The target is a PH domain-containing protein from Paenisporosarcina, possibly a single domain of it: MDNNQIPSAVNKDFLTKELGLIQHLNTTIFKKRDFFVLSPSVQNKSNGFDLREVSLNKYNRVAHNGYLLIRYKERFLIAKLANFRKKMMREELKATSTSKTSHWKFIVKETPTLHVVCQTDSDETYPLQEPSSNQLIKFFQ

The starting binder is a 113-residue nanobody (VHH): QVQLQESGGGLVQPGGSLRLSCAASGTDDFILFMGWYRQAPGKERELVASITFNGRIIYAESVEGRFTISRDNVKNTLYLQMNSLKPEDTAMYYCRDEITNSWGQGTQVTVSS

Structure prediction before any mutation:
Amino acid sequence: MDNNQIPSAVNKDFLTKELGLIQHLNTTIFKKRDFFVLSPSVQNKSNGFDLREVSLNKYNRVAHNGYLLIRYKERFLIAKLANFRKKMMREELKATSTSKTSHWKFIVKETPTLHVVCQTDSDETYPLQEPSSNQLIKFFQ
Amino acid sequence: QVQLQESGGGLVQPGGSLRLSCAASGTDDFILFMGWYRQAPGKERELVASITFNGRIIYAESVEGRFTISRDNVKNTLYLQMNSLKPEDTAMYYCRDEITNSWGQGTQVTVSS
Repeated sequence: MDNNQIPSAVNKDFLTKELGLIQHLNTTIFKKRDFFVLSPSVQNKSNGFDLREVSLNKYNRVAHNGYLLIRYKERFLIAKLANFRKKMMREELKATSTSKTSHWKFIVKETPTLHVVCQTDSDETYPLQEPSSNQLIKFFQ
Repeated sequence: QVQLQESGGGLVQPGGSLRLSCAASGTDDFILFMGWYRQAPGKERELVASITFNGRIIYAESVEGRFTISRDNVKNTLYLQMNSLKPEDTAMYYCRDEITNSWGQGTQVTVSS
């Protein structure tokens, strides 16, 4: 795998090398100044991803400028984290836990427009924006 | 599915001022990147100014120092304050969501004595 790394690895390099975000430990949390970027990778056929409650506990809505930046295949989809959390990460929307970790399960959908669907309540959806790489570079400067 | 509606255009004398507004609706969240474009008769549509949700701004050289872009993130409204207007600023002005490539219907600005 020379420069043909898997999409999730290539997209992570973009976050750190081009956007200048700093990965928090080995998590999906990336930071730069007051930016707090939660960046799950979606590479599977079901287009699913999870967000864990413990990751959100590190987010301080007052101190942070927070974003959900989904690495969807070779594409980037973005939403404002505070607004996404408020609508899509309510207690009643949590997945039925089979472990000690509390989380929400989502699916990326492209029709009629790009959005996220909550797996525990298909009526709960959230629109996503798909910026270009150059637009992301400008946004996170 | 963002819907954009411009207002504030009109006829103004050279040296005058106008303030354009663009109301955005049809979103639950925010608009990452918004801009004003203009198209004069017989010319291509060109960027006038753009602004991100966090206030990073880019101006076309032809308007820098005379125009001021701003946004109200609570109202989801984009503004363009246009001062020291010149006849060459005469154009249809369009609001754009730079991410979805959604356009408003435009508002006419005419600078003429």

The site on the target combines strand residues (Phe35, Asn65, Tyr67, Ile78, Lys80, Tyr126), helix residues (Asn83, Lys87, Gln135, Lys138, Phe139) and loop residues (Arg33, Gln129, Glu130, Pro131, Gln141). It offers aromatic and aliphatic surface interspersed with lysines and amides, and the nanobody meets it with all three CDR loops. Numbering runs sequentially along each chain and follows no antibody scheme.

All structures and binding effects here are computed rather than measured, and they may be mistaken. Each round mutates the parent sequence, meaning the best design so far, and is judged against it.

Round 1. With Phe53Asp introduced in CDR2, the predicted affinity of the binder for the target holds steady. The phenylalanine rests against target Lys80, whereas the aspartate forms a salt bridge with that lysine and both touches and hydrogen-bonds to target Tyr67. Meanwhile binder Phe30 leaves target Ala79, and binder Leu32 loses its contact with target Pro131 and its backbone hydrogen bond to Gln129. The polar gains and the CDR1 losses may cancel. The parent sequence stays.

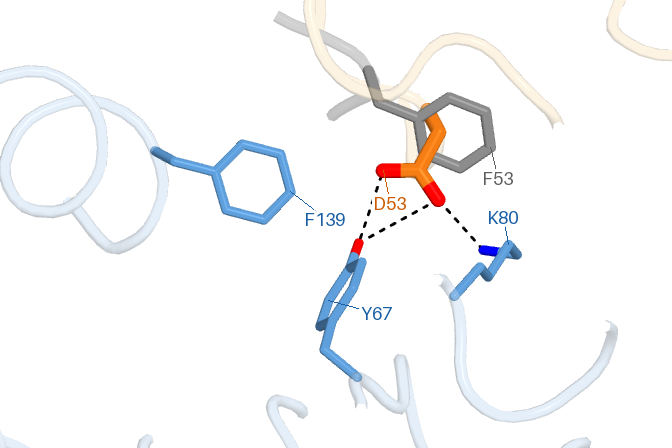
Phe53Asp beside target Tyr67, Lys80 and Phe139, with the old side chain gray, the new one orange and target residues blue. These views use one predicted model apiece and draw its polar contacts as dashes; the text follows the consensus of the predictions, so the two can differ.

Round 2. The predicted grip of the Leu32Gln variant on the target loosens sharply. In the parent sequence, this CDR1 leucine sits against target Ile78, Pro131 and Phe139, and its backbone hydrogen-bonds to Gln129. The variant cannot be placed on the target reliably, so its contacts are unknown. A polar amide is probably a poor match for such greasy surroundings, and leucine is kept.

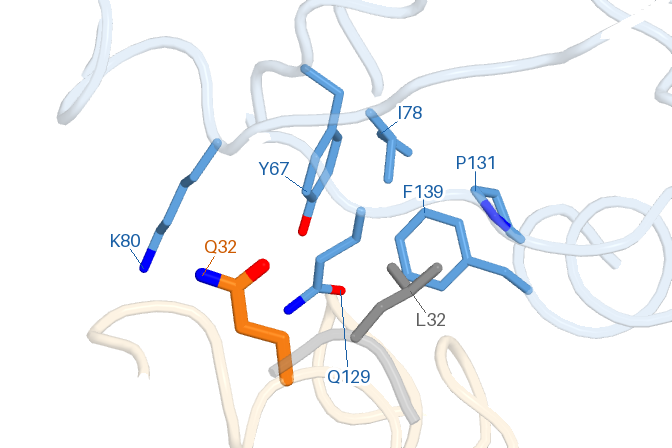
Leu32Gln among target Tyr67, Ile78, Lys80, Gln129, Pro131 and Phe139.

Round 3. The predicted effect of Ile57Thr on affinity is beneficial. Neither side chain makes lasting contact with the target from this CDR2 position, so the contacts do not explain the gain. Threonine keeps the branched shape while being smaller and more polar, which might suit the loop itself. Thr57 enters the parent sequence.

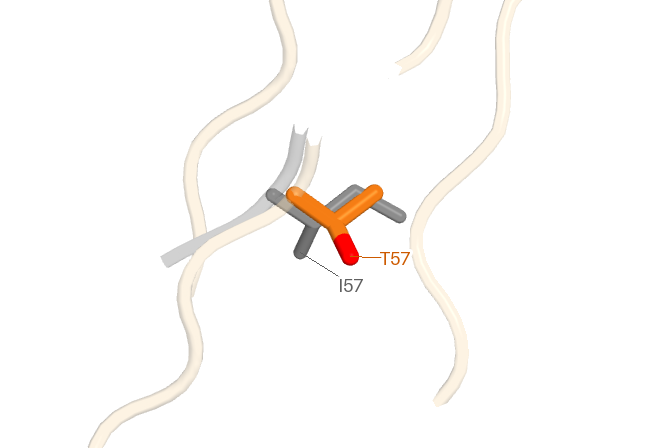
Ile57Thr, with no target residue near enough to draw.

Round 4. The modelled affinity of the Thr52Leu variant, set against the parent sequence, comes out far behind. Thr52 in CDR2 lies against target Phe139, and the leucine variant yields no dependable binding geometry. Leucine would ordinarily suit an aromatic neighbour, so the extra bulk may be hard to accommodate in this version of the loop. The mutation is dropped.

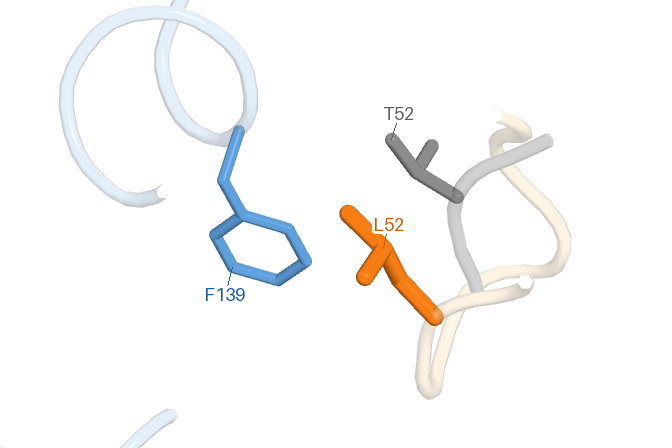
Thr52Leu next to target Phe139.

Round 5. With Asn101Asp introduced in CDR3, predicted affinity falls steeply. Asn101 has no persistent target contact, yet the variant has no well-defined bound position. The contacts offer no explanation, though the added negative charge could disturb CDR3 or be unwelcome in the general vicinity of target Glu130. Asn101 stays.

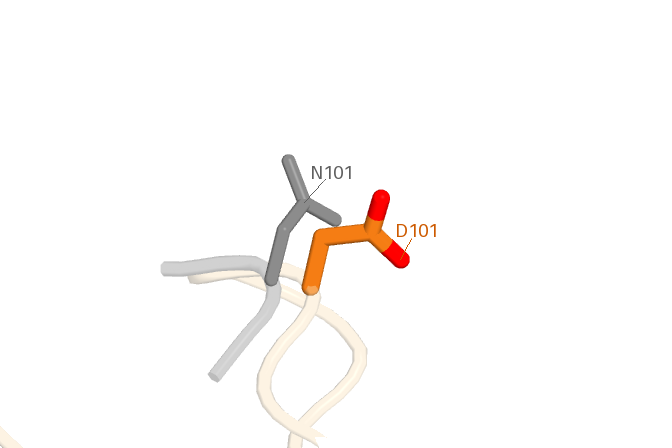
Asn101Asp, with no target residue within drawing range.

Round 6. The computed grip of the variant carrying both Phe30Val and Asn54Val loosens greatly. In the parent sequence, Phe30 in CDR1 covers target Tyr67, Ala79 and Lys80 and makes a backbone hydrogen bond to Gln129, while Asn54 in CDR2 touches target Phe139. No trustworthy complex emerges for the variant. Valine has neither the reach of the ring nor the polarity of the amide, but the loss cannot be assigned to either mutation alone. Both are discarded.

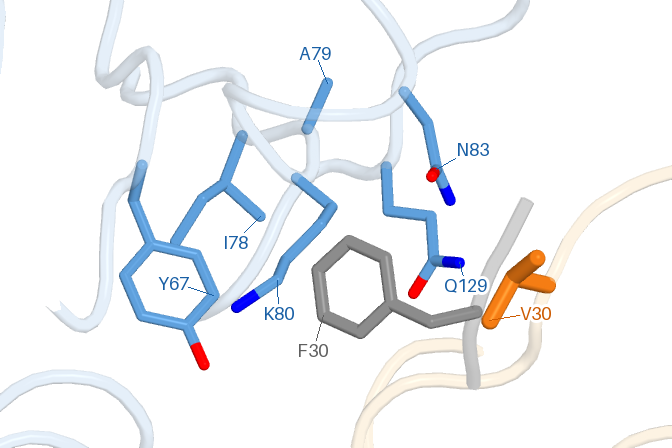
Phe30Val, one of the round's two mutations, near target Tyr67, Ile78, Ala79, Lys80, Asn83 and Gln129.

Round 7. For Phe53Tyr, the expected effect on affinity is favorable. Tyrosine lies against target Lys80 just as phenylalanine does, and its hydroxyl shows no hydrogen bond to the target. The difference appears next door, where binder Asn54 recovers hydrogen bonds to target Asn65 and Tyr67 that are present in the starting design but absent from the parent sequence. The tyrosine may help by settling CDR2. Tyr53 is carried forward.

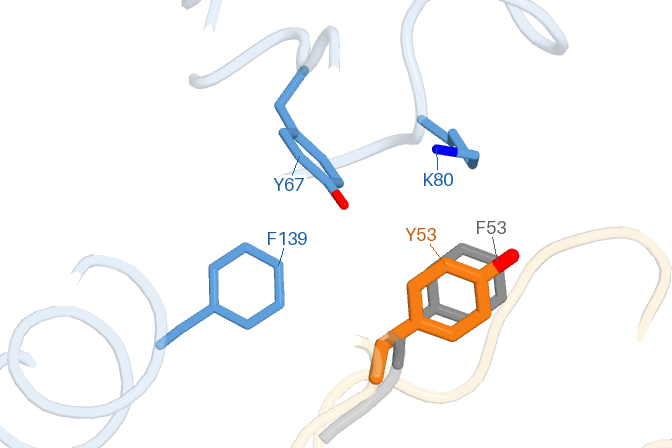
Phe53Tyr with target Tyr67, Lys80 and Phe139.

Round 8. Set against the parent sequence, the Ile99Leu variant comes out well behind in predicted affinity. Ile99 in CDR3 lies along the target loop of Gln129, Glu130 and Pro131. Leucine keeps Gln129 and Pro131 but leaves Glu130, and the backbone of binder Glu98 loses its hydrogen bond to target Gln135. Since the two side chains are isomers, shape is the likely issue. Isoleucine is retained.

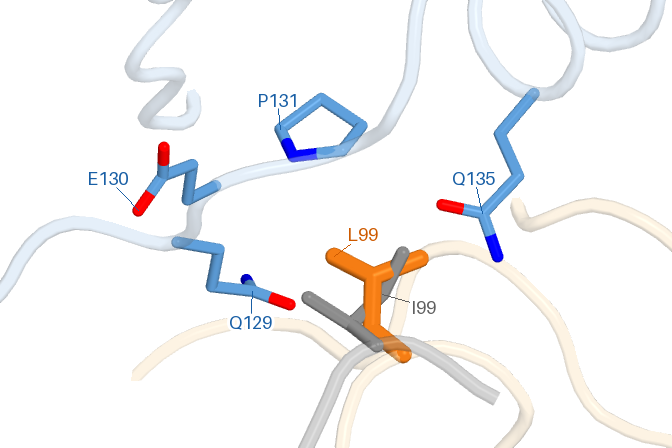
Ile99Leu beside target Gln129, Glu130, Pro131 and Gln135.

Round 9. With Phe33Trp introduced in CDR1, predicted affinity rises. Both rings lie against Gln135 and Lys138 on a target helix, and the only other change is that binder Ile58 no longer touches Lys138. With no new partner to account for the gain, a reasonable inference is that the broader indole covers these long side chains more fully. Trp33 joins the parent sequence.

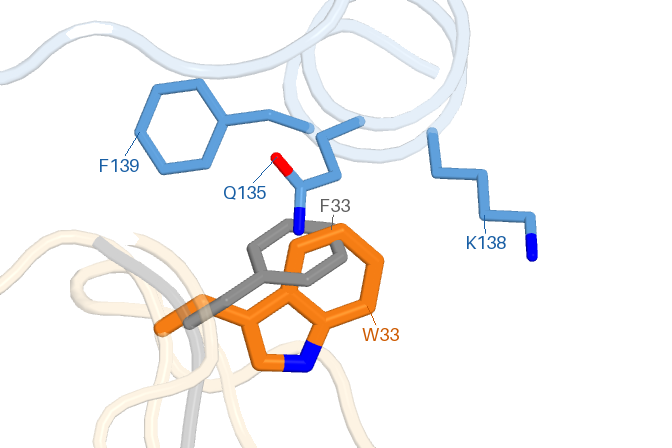
Phe33Trp against target Gln135, Lys138 and Phe139.

Round 10. The modelled grip of the variant with Asp28Gln and Ile99Thr slackens markedly. Position 28 in CDR1 has no stable target contact before or after, and Thr99 touches target Pro131 as the isoleucine does. The contacts therefore leave the result unexplained. One mutation removes a negative charge and the other trims nonpolar surface, and either could matter. Neither is kept.

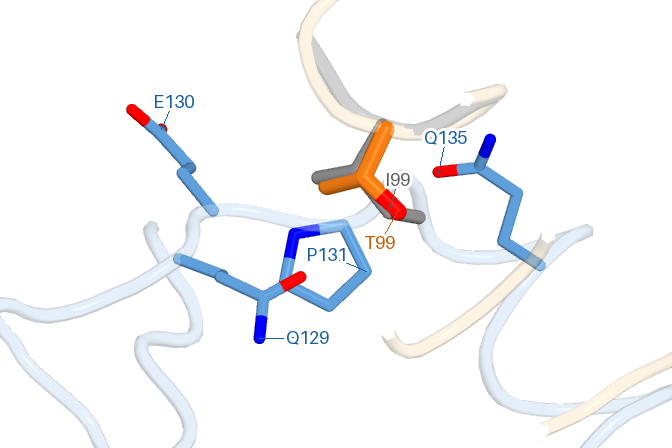
Ile99Thr, one of the paired mutations, near target Gln129, Glu130, Pro131 and Gln135.

Round 11. The predicted effect of Tyr53Ile on affinity is strongly detrimental. Tyr53 leans on target Lys80, while the isoleucine variant finds no convincing placement. Losing the ring cannot be the whole reason, because aspartate is tolerated here in round 1. Isoleucine may fail because it offers the lysine neither a flat face nor an opposite charge, or because branching near the backbone strains the loop. The parent sequence is unchanged.

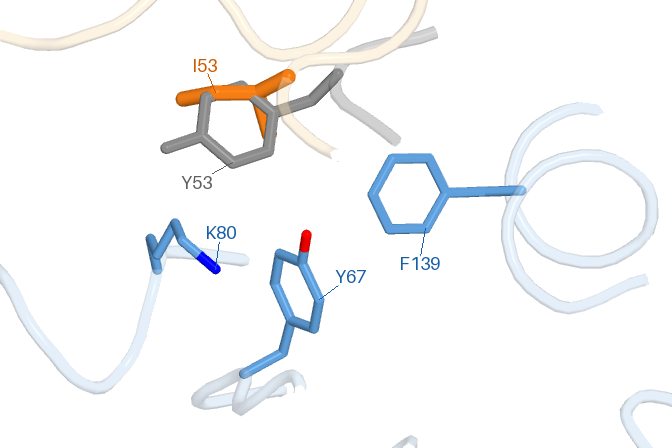
Tyr53Ile with target Tyr67, Lys80 and Phe139.

Round 12. The computed affinity of the Asn54Trp variant trails that of the parent sequence by a wide margin. Asn54 hydrogen-bonds to target Asn65 and Tyr67 and touches Phe139, and the variant gives no reliable complex. Tryptophan cannot reproduce the amide's bonding pattern, and it may be crowded with Tyr53 as its neighbour in the binder. The mutation is not taken up.

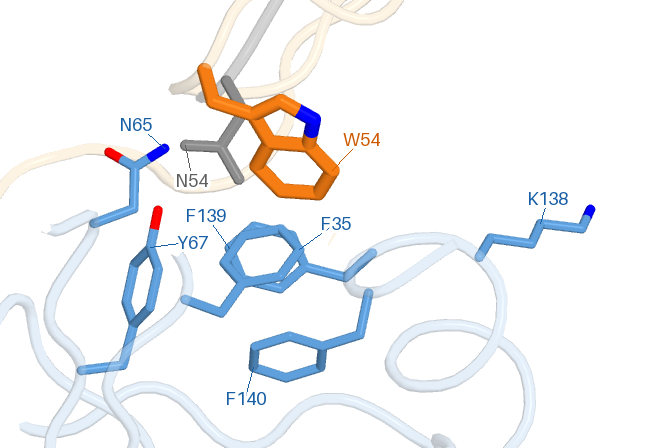
Asn54Trp among target Phe35, Asn65, Tyr67, Lys138, Phe139 and Phe140.

Round 13. With Ile99Ser introduced, predicted affinity drops a long way. Serine gives up the contact with target Pro131 and instead touches and hydrogen-bonds to Gln129. Binder Trp33 gains a hydrogen bond to the backbone of target Gln135, but binder Arg56 loses its bond to target Gln141 and ends up near the like charge of target Arg33. The new hydrogen bonds apparently do not repay the lost packing and possible repulsion. Ile99 stays.

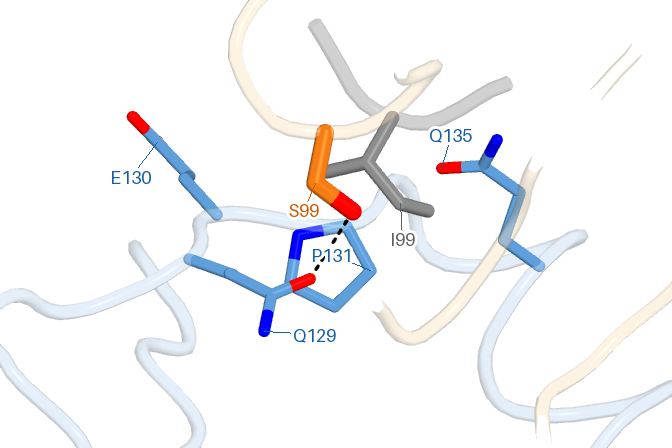
Ile99Ser beside target Gln129, Glu130, Pro131 and Gln135.

Round 14. The expected grip of the Leu32Ile variant weakens severely. Leu32 still contacts target Ile78, Pro131 and Phe139, with its backbone bonded to Gln129, whereas the variant cannot be positioned with confidence. Taken with round 2, this suggests that the position needs the particular shape of leucine as well as its nonpolar character. Leucine remains.

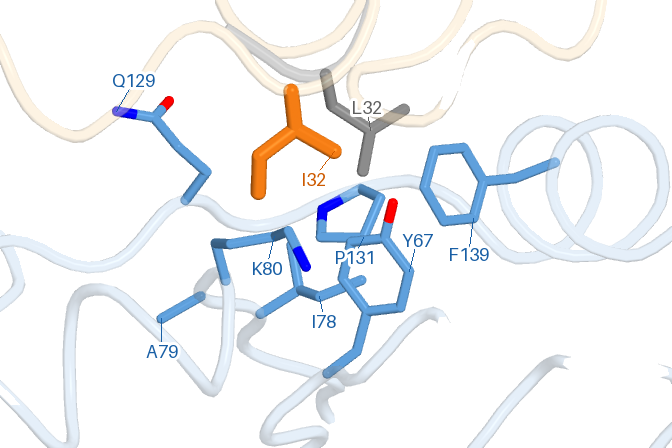
Leu32Ile among target Tyr67, Ile78, Ala79, Lys80, Gln129, Pro131 and Phe139.

Round 15. For Ile99Asp, the predicted effect on affinity is heavily unfavorable. The isoleucine contacts target Pro131, and the aspartate variant has no credible bound arrangement. A carboxylate would be a poor partner for the proline ring and might be repelled by target Glu130. Together with the leucine and serine results, this points to a need for nonpolar bulk of a specific shape. The mutation is set aside.

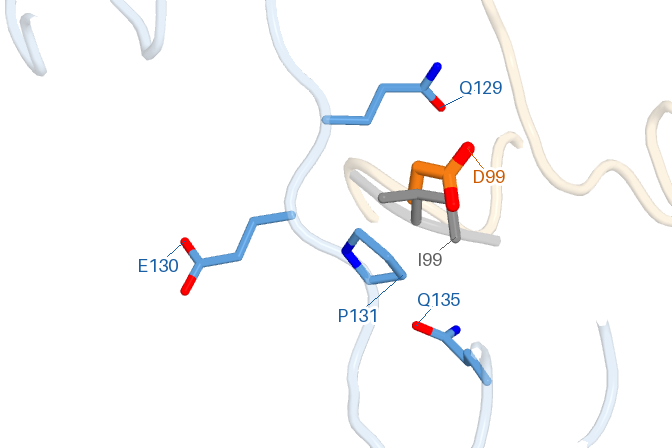
Ile99Asp, with the variant laid onto the earlier design's pose, near target Gln129, Glu130, Pro131 and Gln135.

Round 16. The predicted affinity of the variant with Tyr53Asp and Asn54Trp, set against the parent sequence, comes out ahead. Where Tyr53 only rests on target Lys80, Asp53 forms a salt bridge with it and also touches and hydrogen-bonds to Tyr67. Trp54 gives up the asparagine's hydrogen bonds to target Asn65 and Tyr67, but packs against Phe35, Asn65 and Phe139 and bonds to the Phe139 backbone.

CDR1 adjusts too. Binder Leu32 trades target Pro131 and its backbone bond to Gln129 for contact with Tyr67 and Lys80, binder Phe30 leaves Tyr67, and binder Trp33 reaches Phe139.

Alone, Asp53 is predicted to be neutral in an earlier background and Trp54 very harmful in this one, so the benefit appears to belong to the pair. The small aspartate may make room for the indole while taking over the hydrogen bond to Tyr67. Both mutations enter the parent sequence.

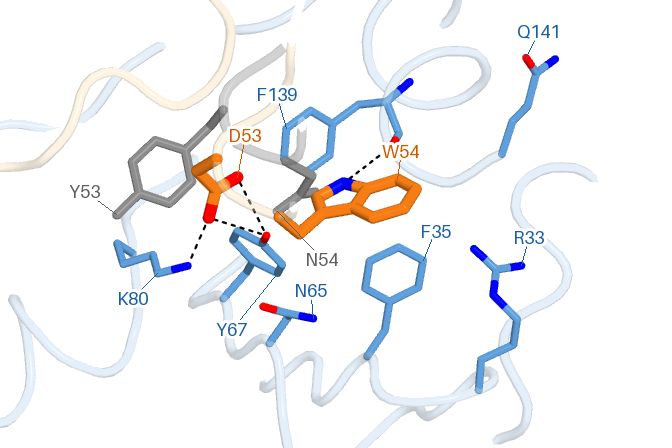
Tyr53Asp and Asn54Trp with target Arg33, Phe35, Asn65, Tyr67, Lys80, Phe139 and Gln141.

Round 17. With Thr52Leu introduced into this parent sequence, predicted affinity is essentially unchanged. Leucine touches target Phe139 as threonine does, while binder Trp33 loses Phe139 and binder Thr100 loses target Gln129. The same mutation is very costly in round 4, so the intervening changes at binder positions 33, 53 and 54 seem to make it tolerable. It brings no advantage, and Thr52 stays.

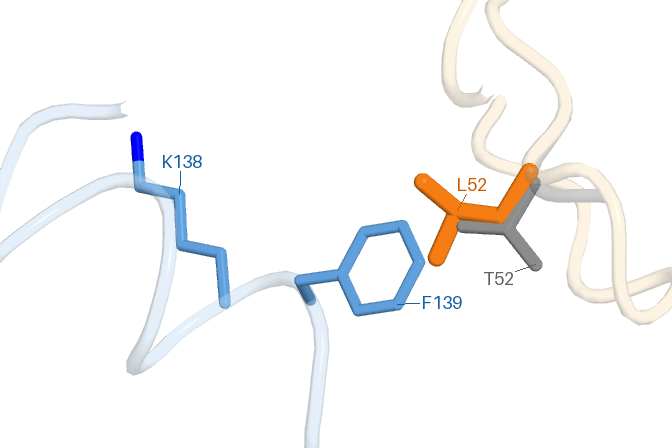
Thr52Leu beside target Lys138 and Phe139.

The best design overall is the round 16 variant: QVQLQESGGGLVQPGGSLRLSCAASGTDDFILWMGWYRQAPGKERELVASITDWGRTIYAESVEGRFTISRDNVKNTLYLQMNSLKPEDTAMYYCRDEITNSWGQGTQVTVSS

It differs from the start by Phe33Trp, Phe53Asp, Asn54Trp and Ile57Thr. It is predicted to bind far better than the starting nanobody, and its interface is modelled with confidence.

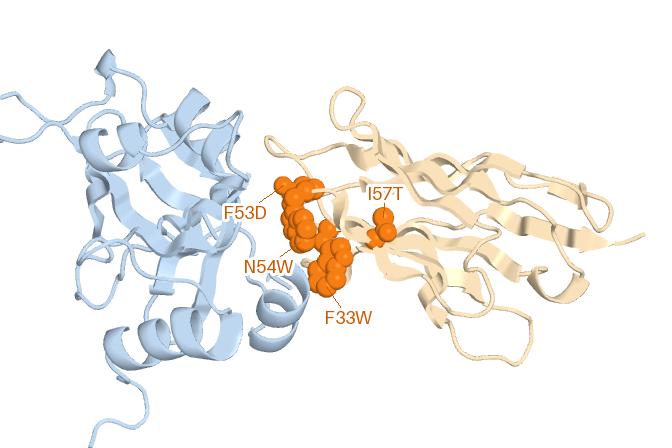
The whole final complex, with the target pale blue, the binder pale orange and side chains that differ from the start as orange spheres.

For this target, the predictions favor a binder that surrounds target Phe139 with Leu32, Trp33, Thr52 and Trp54. Position 32 prefers leucine, which also reaches target Tyr67, Ile78 and Lys80, and position 33 prefers a broad aromatic ring over target Gln135 and Lys138. Positions 53 and 54 are best chosen together: a small acid for target Lys80 and Tyr67, followed by tryptophan for target Phe35, Asn65 and Phe139. In CDR3, isoleucine at 99 is favored against target Gln129 and Pro131. Away from the contacts, threonine is preferred to isoleucine at 57.

Polar contacts complete the modelled interface, although none is tested in isolation. Binder Asp28 forms a salt bridge with target Lys87, Asp29 hydrogen-bonds to Tyr126, Arg56 to Gln141 and the Lys138 backbone, and the Glu98 backbone to Gln135.

The predictions disfavor polar replacements at binder positions 32 and 99, and even swaps between leucine and isoleucine there. They also argue against isoleucine at 53, aspartate at 101, valines at 30 and 54 together, and Trp54 while Tyr53 remains beside it. In CDR2 especially, a mutation's predicted effect depends on its neighbours, so a result in one background need not hold in another.